User: How does this nanobody sit on its target, 6,7-dimethyl-8-ribityllumazine synthase from Candidatus Uhrbacteria?

Target: MSIRVHLVAGYIHKDICETMIDAARSIEDQLDCRIDRVVWIPGSLEAPLAVKELIERDRPDAMVIFGIQEQGATKHGEVIAHQATSKLLDLQLQYRMPMAIAIIGPGATLEHAKEKAARTAQKALRAAVHMVKLTHDFGTEPLV

Starting nanobody: EVQLVESGGGLVQAGGSLRLSCVASGITISNHRMAWYRQPPGNERDWVATINKDTIMYADSVKGRFTVSRDNAKNTLYLQMNSLEPEDTATYYCWDSGSRIWGQGTLVTVSS

Modelled complex:
């Protein structure tokens, strides 16, 4: 049975996040997983609520969160990335569900984000699937 | 039936060039988000490049050496590969996001 993954992606740089989604899907067969739901949100600060609502309505095996925190004139992007990541890690522990967080930035140029998008997305999906298998092993086999 | 057919692969010496083609049938690919991927022997499929409207993005490992283009009249996506290195050896696949269809792949072997 394939590992079910839900994906949450930010709208702000939709073209870049679409590249991230495509890249993640390109390795689904190799990882024996399926991204069976993609939910778009305005930005990274909305991710914790979206993730919580998705888990409580349709519990996947793992979550992947994509976002872009572009370099700006203020420290606003740094605060957003830090807070979103912190709350998503809390949700991962609360639900005991692997969540791979692939928010590029803070401080990324658009050129940097475009360059990194596909590799970052694939790395995140690999990490999420790895952790699903690892936590399953903890629950079904004694550790030696 | 939607099909993507890659061609243009082959054996080439390091430093050489190849041009890959991906011909689509059953769909019109103009303005579609499309991508090139490659699968080195014994490894997973890696992203190479994406074209979406006026945005073209490349993996770090190929930037400056590979160029993606599209000929809408011929319904064909191209990958021009220059300055080839042995690490570029792989089966190359094209991908169309709209149809979520892969081509069958074309093998590129770069010898040292």
């Amino acid at each position: 049975m394939s590992i079910r993954v839900h994906l949450v992606a930010g709208y702000i740089h939709k073209d870049i996040c679409e590249t991230m989604i495509d890249a993640a899907r390109s390795i689904e067969d190799q990882l024996d997983c399926r991204i069976d739901r993609v939910v778009w949100i305005p930005g990274s600060l909305e991710a914790p609520l979206a993730v919580k609502e998705l888990i409580e309505r349709d519990r996947p095996d793992a979550m992947v969160i994509f976002g872009i925190q572009e370099q700006g004139a203020t420290k606003h992007g740094e605060v957003i990335a830090h807070q979103a990541t912190s709350k998503l890690l809390d949700l991962q522990l609360q639900y005991r569900m692997p969540m791979a967080i692939a928010i590029i930035g803070p401080g990324a140029t658009l050129e940097h984000a475009k360059e990194k998008a596909a590799r970052t997305a694939q790395k995140a999906l690999r990490a999420a699937v790895h952790m699903v298998k690892l936590t399953h092993d903890f629950g079904t086999e004694p550790l030696v | 039936e939607v099909q993507l057919v890659e061609s243009g692969g082959g054996l080439v010496q390091a430093g050489g060039s190849l041009r890959l083609s991906c011909v689509a049938s059953g769909i019109t690919i103009s303005n579609h988000r499309m991508a090139w991927y490659r699968q080195p022997p014994g490894n997973e499929r890696d992203w190479v490049a994406t074209i979406n409207k006026d945005t073209i993005m490349y993996a770090d490992s190929v930037k400056g050496r590979f160029t993606v283009s599209r000929d809408n009249a011929k319904n064909t996506l191209y990958l021009q590969m220059n300055s080839l290195e042995p690490e570029d050896t792989a089966t190359y696949y094209c991908w169309d996001s709209g149809s979520r269809i892969w081509g069958q792949g074309t093998l590129v072997t770069v010898s040292s």

Advisor: The structures, and every verdict on binding, come from computation rather than measurement. Numbering is sequential along each chain.

The binder lies across a largely helical surface. Its CDR1 Arg33 forms salt bridges with target Glu18 and Asp22, and CDR2 Met57 rests on target Thr19 and Lys114. In the framework, Tyr37 and Trp102 cover target Ser26, Trp47 meets target Thr19 and Ala118, and Glu44 and Lys63 pair with target Arg126 and Glu115, respectively.

User: Does Lys53→Gly with Ser97→Gly strengthen, weaken or preserve binding?

Advisor: Strengthens it, by this estimate, so this mutant becomes the incumbent, the design to beat. CDR2 position 53 has no lasting contact either way, and CDR3 position 97 stops grazing target Asp22. Binder Trp95 gains a hydrogen bond to Asp22, perhaps because the loop settles differently, but neither swap can be credited alone.

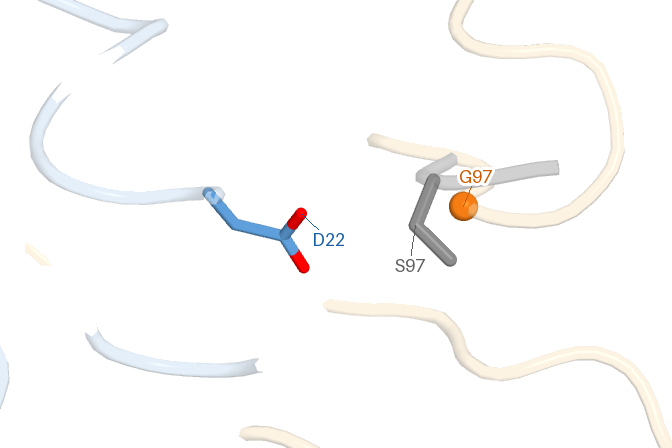
Ser97→Gly near target Asp22, with the old side chain gray, the new orange and target residues blue. In every panel, a dashed line is a polar contact in that particular model; the text counts only contacts that most of the models share.

User: What happens with Met57→Gln and Arg100→Glu?

Advisor: Predicted binding deteriorates sharply, with no reliable pose. Met57 lies against target Asp15 and Lys114, where polar glutamine may fit less well. CDR3 Arg100 is near target Arg25, so reversing its charge looks helpful, and these contacts leave the loss unexplained.

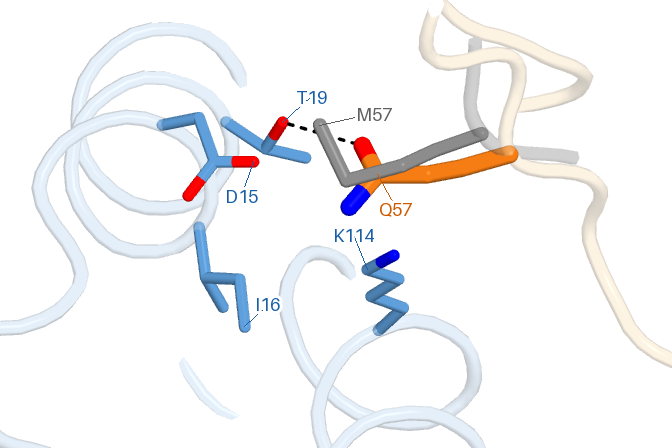
Met57→Gln beside target Asp15, Ile16, Thr19 and Lys114.

User: Sort Arg33→Tyr, Asn52→Gln and Tyr58→Gln: stronger, weaker or unchanged?

Advisor: Much weaker, as modelled, with no dependable placement. Arg33's salt bridges go, CDR2 Asn52's hydrogen bond to target Glu18 may not tolerate a longer side chain, and Tyr58 only brushes target Glu115. Disturbing both partners of Glu18 could be the cost.

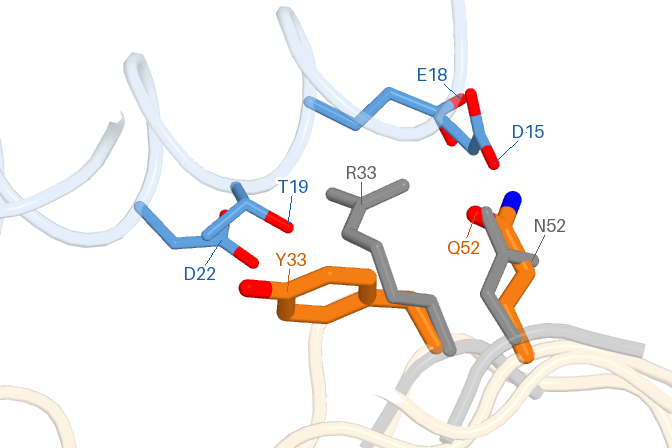
Arg33→Tyr and Asn52→Gln overlaid on the incumbent's pose, near target Glu18 and Asp22.

User: Is the mutant with Arg33→Val, Tyr58→Leu and Arg100→Tyr tighter or looser than the incumbent?

Advisor: Far looser, by prediction, and its position is uncertain. Short valine may leave target Glu18 uncovered, while Tyr58 has little contact to lose. Removing the like charge near target Arg25 brings no rescue.

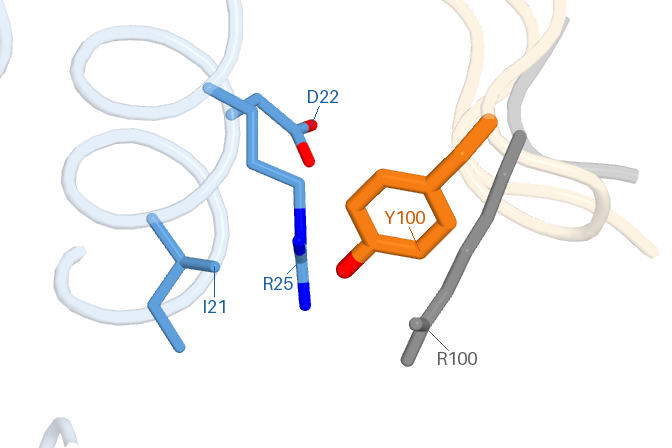
Arg100→Tyr overlaid on the incumbent's pose, near target Ile21, Asp22 and Arg25.

User: Characterise the effect of Arg33→Gln, Tyr58→Lys and Trp95→Thr.

Advisor: Strongly unfavourable in the model, with no convincing complex. Trp95 covers and hydrogen-bonds target Asp22, which small threonine probably cannot match. Glutamine gives up Arg33's salt bridges too, and lysine at 58, near target Glu115, does not compensate.

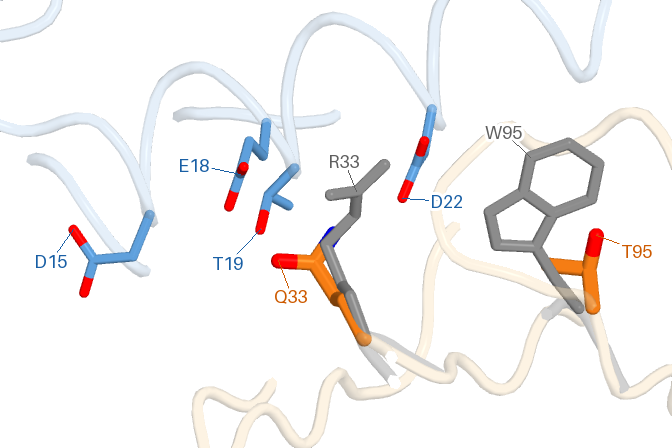
Arg33→Gln and Trp95→Thr overlaid on the incumbent's pose, near target Glu18 and Asp22.

User: Does Ala35→His give the target a stronger partner?

Advisor: Yes, a much stronger predicted partner, and the new incumbent. Alanine at this CDR1 position makes no sustained contact, whereas histidine reaches target Asp22, packing against it and hydrogen-bonding. It plausibly fills a gap with a donor suited to a carboxylate. Trp95 loses its bond to Asp22, but binder Arg45 gains links to target Asp29 and the Ser26 backbone, and binder Thr55 bonds to target Asp15.

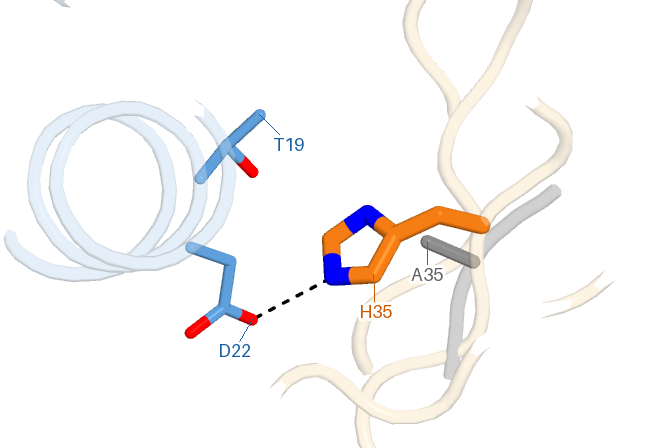
Ala35→His beside target Thr19 and Asp22.

User: What is your estimate for Met57→Trp, Tyr58→Arg and Ala59→Lys?

Advisor: They weaken binding greatly, by this estimate. Tryptophan keeps methionine's contacts with target Ile16, Thr19 and Lys114 and adds Asp15, but neither new positive residue engages target Glu115. The binder shifts, losing Trp47's contact with target Thr19 and the hydrogen bonds from Asn52 and Thr55. The bulky ring may push it out of place.

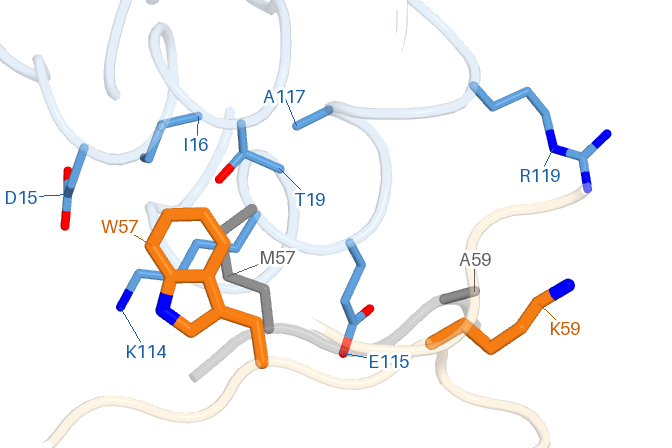
Met57→Trp and Ala59→Lys near target Ile16, Thr19, Lys114 and Glu115.

User: What happens when the binder carries Thr55→Ile and Met57→Leu?

Advisor: Binding is expected to drop steeply. Isoleucine lacks threonine's hydroxyl, so the hydrogen bond to target Asp15 dwindles to a faint touch. Leucine keeps target Lys114 but loses Ile16 and Thr19, suggesting that methionine's flexible reach matters. Binder Asn52 also releases target Glu18, and Arg100 leaves target Arg34.

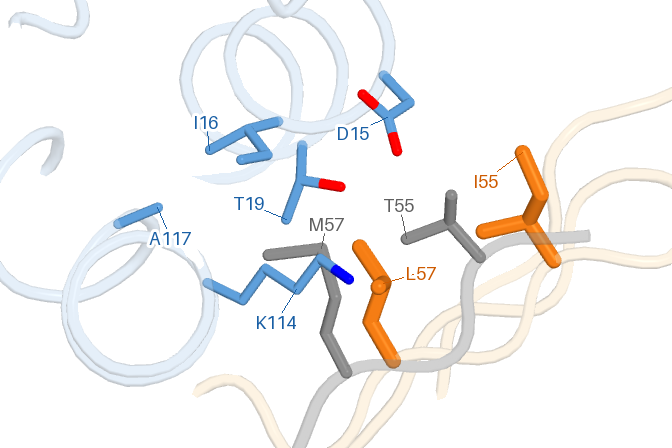
Thr55→Ile and Met57→Leu near target Asp15, Ile16, Thr19 and Lys114.

User: Which bin takes Arg33→Leu, Trp95→Tyr and Arg100→Glu?

Advisor: Much weaker binder, computationally, with no settled pose. In this incumbent, Arg100 forms a salt bridge with target Glu28, which glutamate would probably repel. Arg33's salt bridges also go, and tyrosine may not match Trp95's coverage of target Asp22, Arg25 and Ser26.

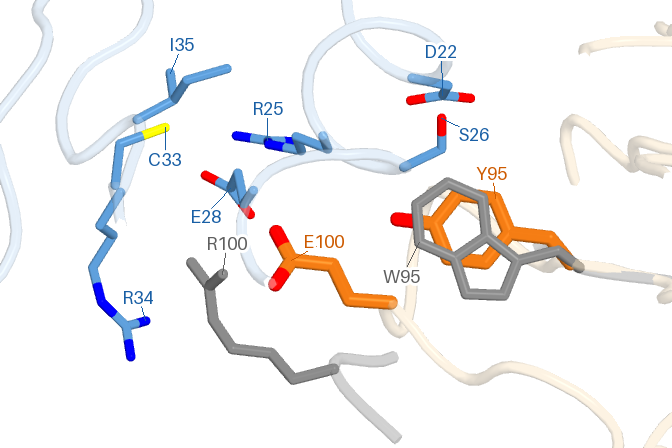
Arg100→Glu and Trp95→Tyr overlaid on the incumbent's pose, near target Asp22, Arg25, Ser26 and Glu28.

User: Tighter or looser with His35→Ala and Asn52→Lys?

Advisor: Far looser, as predicted, without a trustworthy pose. The swaps remove histidine's hydrogen bond to target Asp22 and asparagine's to target Glu18. Earlier designs dock with Ala35, so the lysine probably adds to the damage.

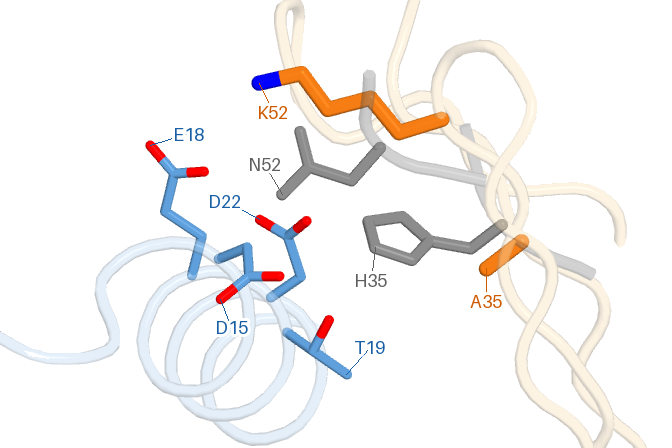
Asn52→Lys and His35→Ala near target Glu18, Thr19 and Asp22.

User: How would you characterise Asn52→Lys, Tyr58→Arg and Gly97→Tyr?

Advisor: Very unfavourable: modelled binding suffers and the placement is unresolved. Lysine complements target Glu18 in charge but may be too long to replace Asn52. Tyrosine could crowd target Asp22 and Arg25, which Gly97 just skims, while Tyr58 is peripheral. The culprit is unclear.

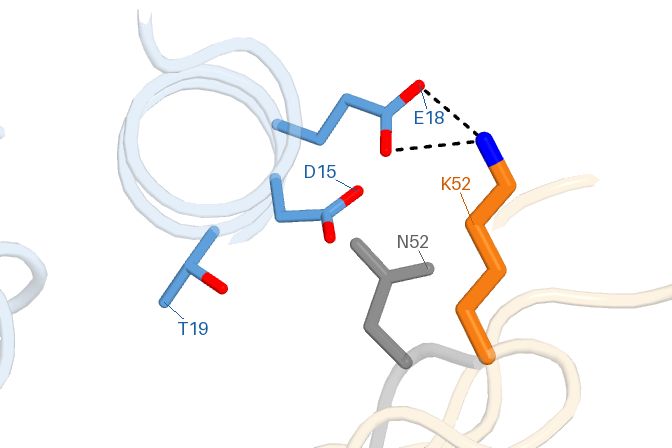
Asn52→Lys beside target Asp15, Glu18 and Thr19.

User: Do Arg33→Asp and Ala59→Pro make a stronger partner?

Advisor: No, a far weaker one in the prediction, with no credible pose. Aspartate would face target Glu18 and Asp22, likely turning attraction into repulsion. Ala59 hardly meets target Glu115, but proline could distort the binder's backbone.

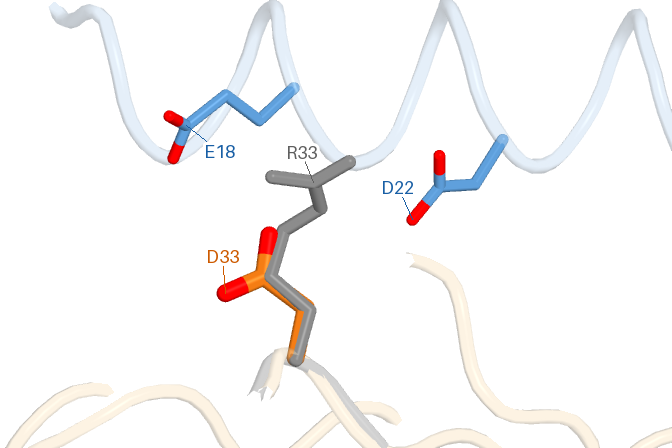
Arg33→Asp overlaid on the incumbent's pose, facing target Glu18 and Asp22.

User: Do Asn31→Ser, His35→Ala and Met57→Leu strengthen, weaken or preserve binding?

Advisor: Weaken it severely, by this estimate, leaving the pose in doubt. CDR1 Asn31 has no persistent contact, so likelier causes are losing histidine's hold on target Asp22 and methionine's fit against target Ile16 and Thr19.

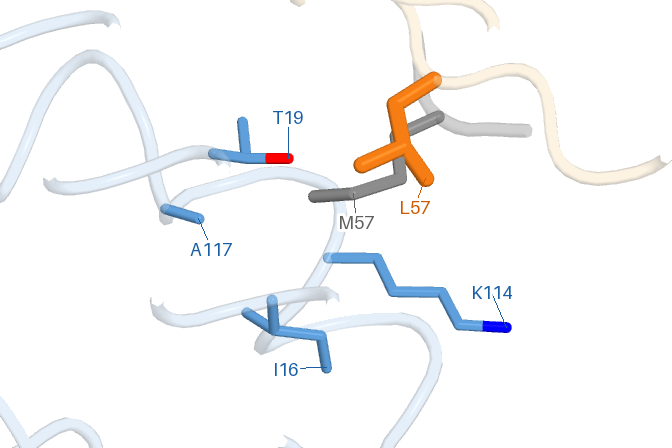
Met57→Leu beside target Ile16, Thr19, Lys114 and Ala117.

User: What happens with Arg100→Trp?

Advisor: Binding probably deteriorates badly, and no firm pose is predicted. This lone swap removes the salt bridge to target Glu28 and replaces a flexible chain lying against target Arg34 with a rigid ring. Arginine's charge and shape apparently outweigh any repulsion from Arg34.

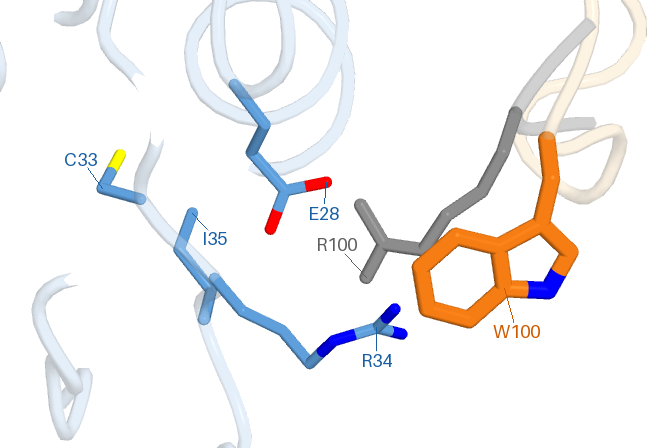
Arg100→Trp overlaid on the incumbent's pose, near target Glu28, Arg34 and Ile35.

User: Sort Arg33→Phe, Gly98→Lys and Ser99→Asn.

Advisor: Stronger binder, as modelled, and it takes over as incumbent. Phenylalanine gives up the salt bridges but lies against target Asp15 and Glu18, so position 33 need not be charged. In CDR3, Lys98 lightly touches target Asp22 and Arg25, where glycine has no stable contact, and position 99 stays uninvolved.

Trp95 gains a hydrogen bond to the target's Asp22 backbone, and Arg100 adds packing on target Arg25 and Glu28. Binder Arg45 loses its links, and Tyr37 its bond to the target's Ala23 backbone. Improved packing may outweigh these losses, though no swap is isolated.

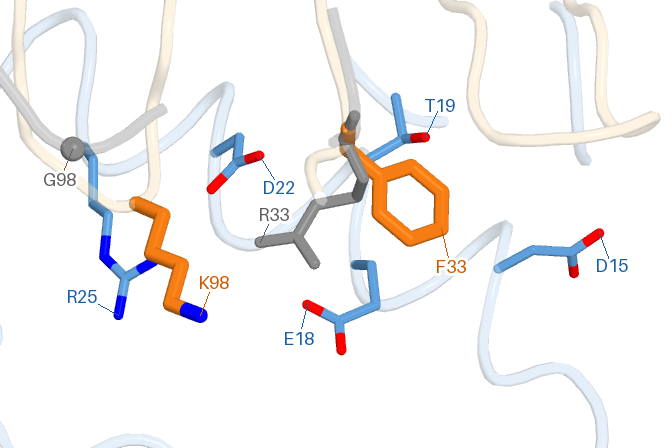
Arg33→Phe and Gly98→Lys near target Asp15, Glu18, Asp22 and Arg25.

User: Is the mutant with His35→Lys, Thr50→Tyr and Arg100→Tyr tighter or looser?

Advisor: Much looser, by computation, with no assured placement. Lysine may not reproduce histidine's fit on target Thr19 and Asp22, and tyrosine could overfill CDR2 Thr50's spot against Thr19. Losing Arg100 forfeits the salt bridge to target Glu28 and a hydrogen bond to the target's Ile35 backbone.

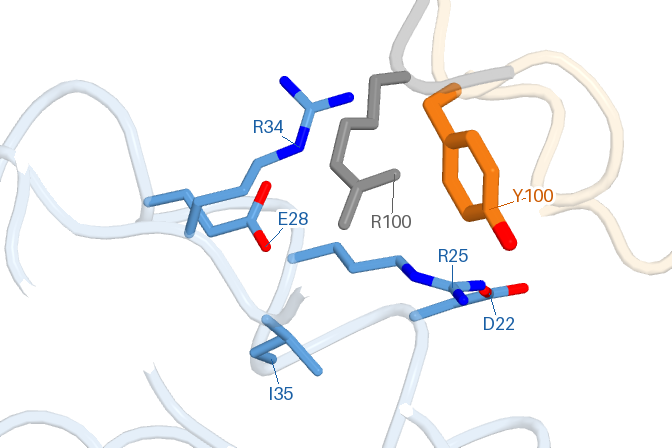
Arg100→Tyr overlaid on the incumbent's pose, near target Arg25, Glu28, Arg34 and Ile35.

User: Which design is best overall?

Advisor: The one carrying Arg33→Phe, Ala35→His, Lys53→Gly, Ser97→Gly, Gly98→Lys and Ser99→Asn. It is predicted to bind far better than the start, with a confidently modelled interface.

Final nanobody: EVQLVESGGGLVQAGGSLRLSCVASGITISNHFMHWYRQPPGNERDWVATINGDTIMYADSVKGRFTVSRDNAKNTLYLQMNSLEPEDTATYYCWDGKNRIWGQGTLVTVSS

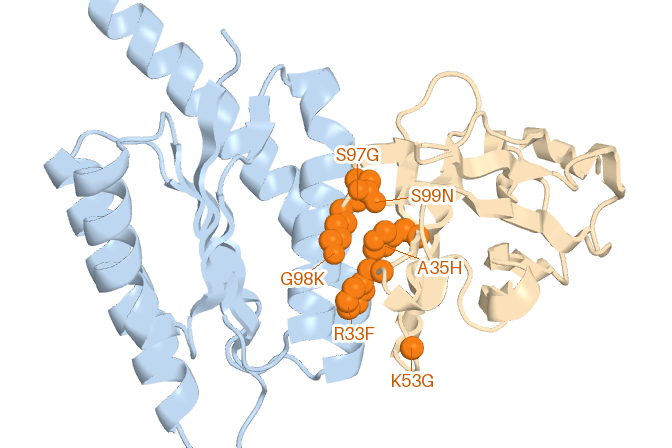
The final complex, target pale blue and binder pale orange, with changed side chains as orange spheres.

User: What does this target want from a binder?

Advisor: The predictions favour hydrogen-bond donors and close packing along the target's acidic helix: binder His35 and Trp95 at Asp22, Thr55 at Asp15, and Phe33 over Asp15 and Glu18. Around target Thr19 they favour flexible Met57, small Thr50 and aromatic Trp47. At the edges, binder Arg100 pairs with target Glu28, Lys63 with target Glu111 and Glu115, and Glu44 with target Arg126, while binder Tyr37 and Trp102 cover target Ser26.

His35 and Arg100 have the clearest support, since each is tested by a single swap. With less certainty, the predictions argue against acids at binder positions 33 and 100, longer side chains at 52, smaller ones at 95, and replacing Thr55 or Met57.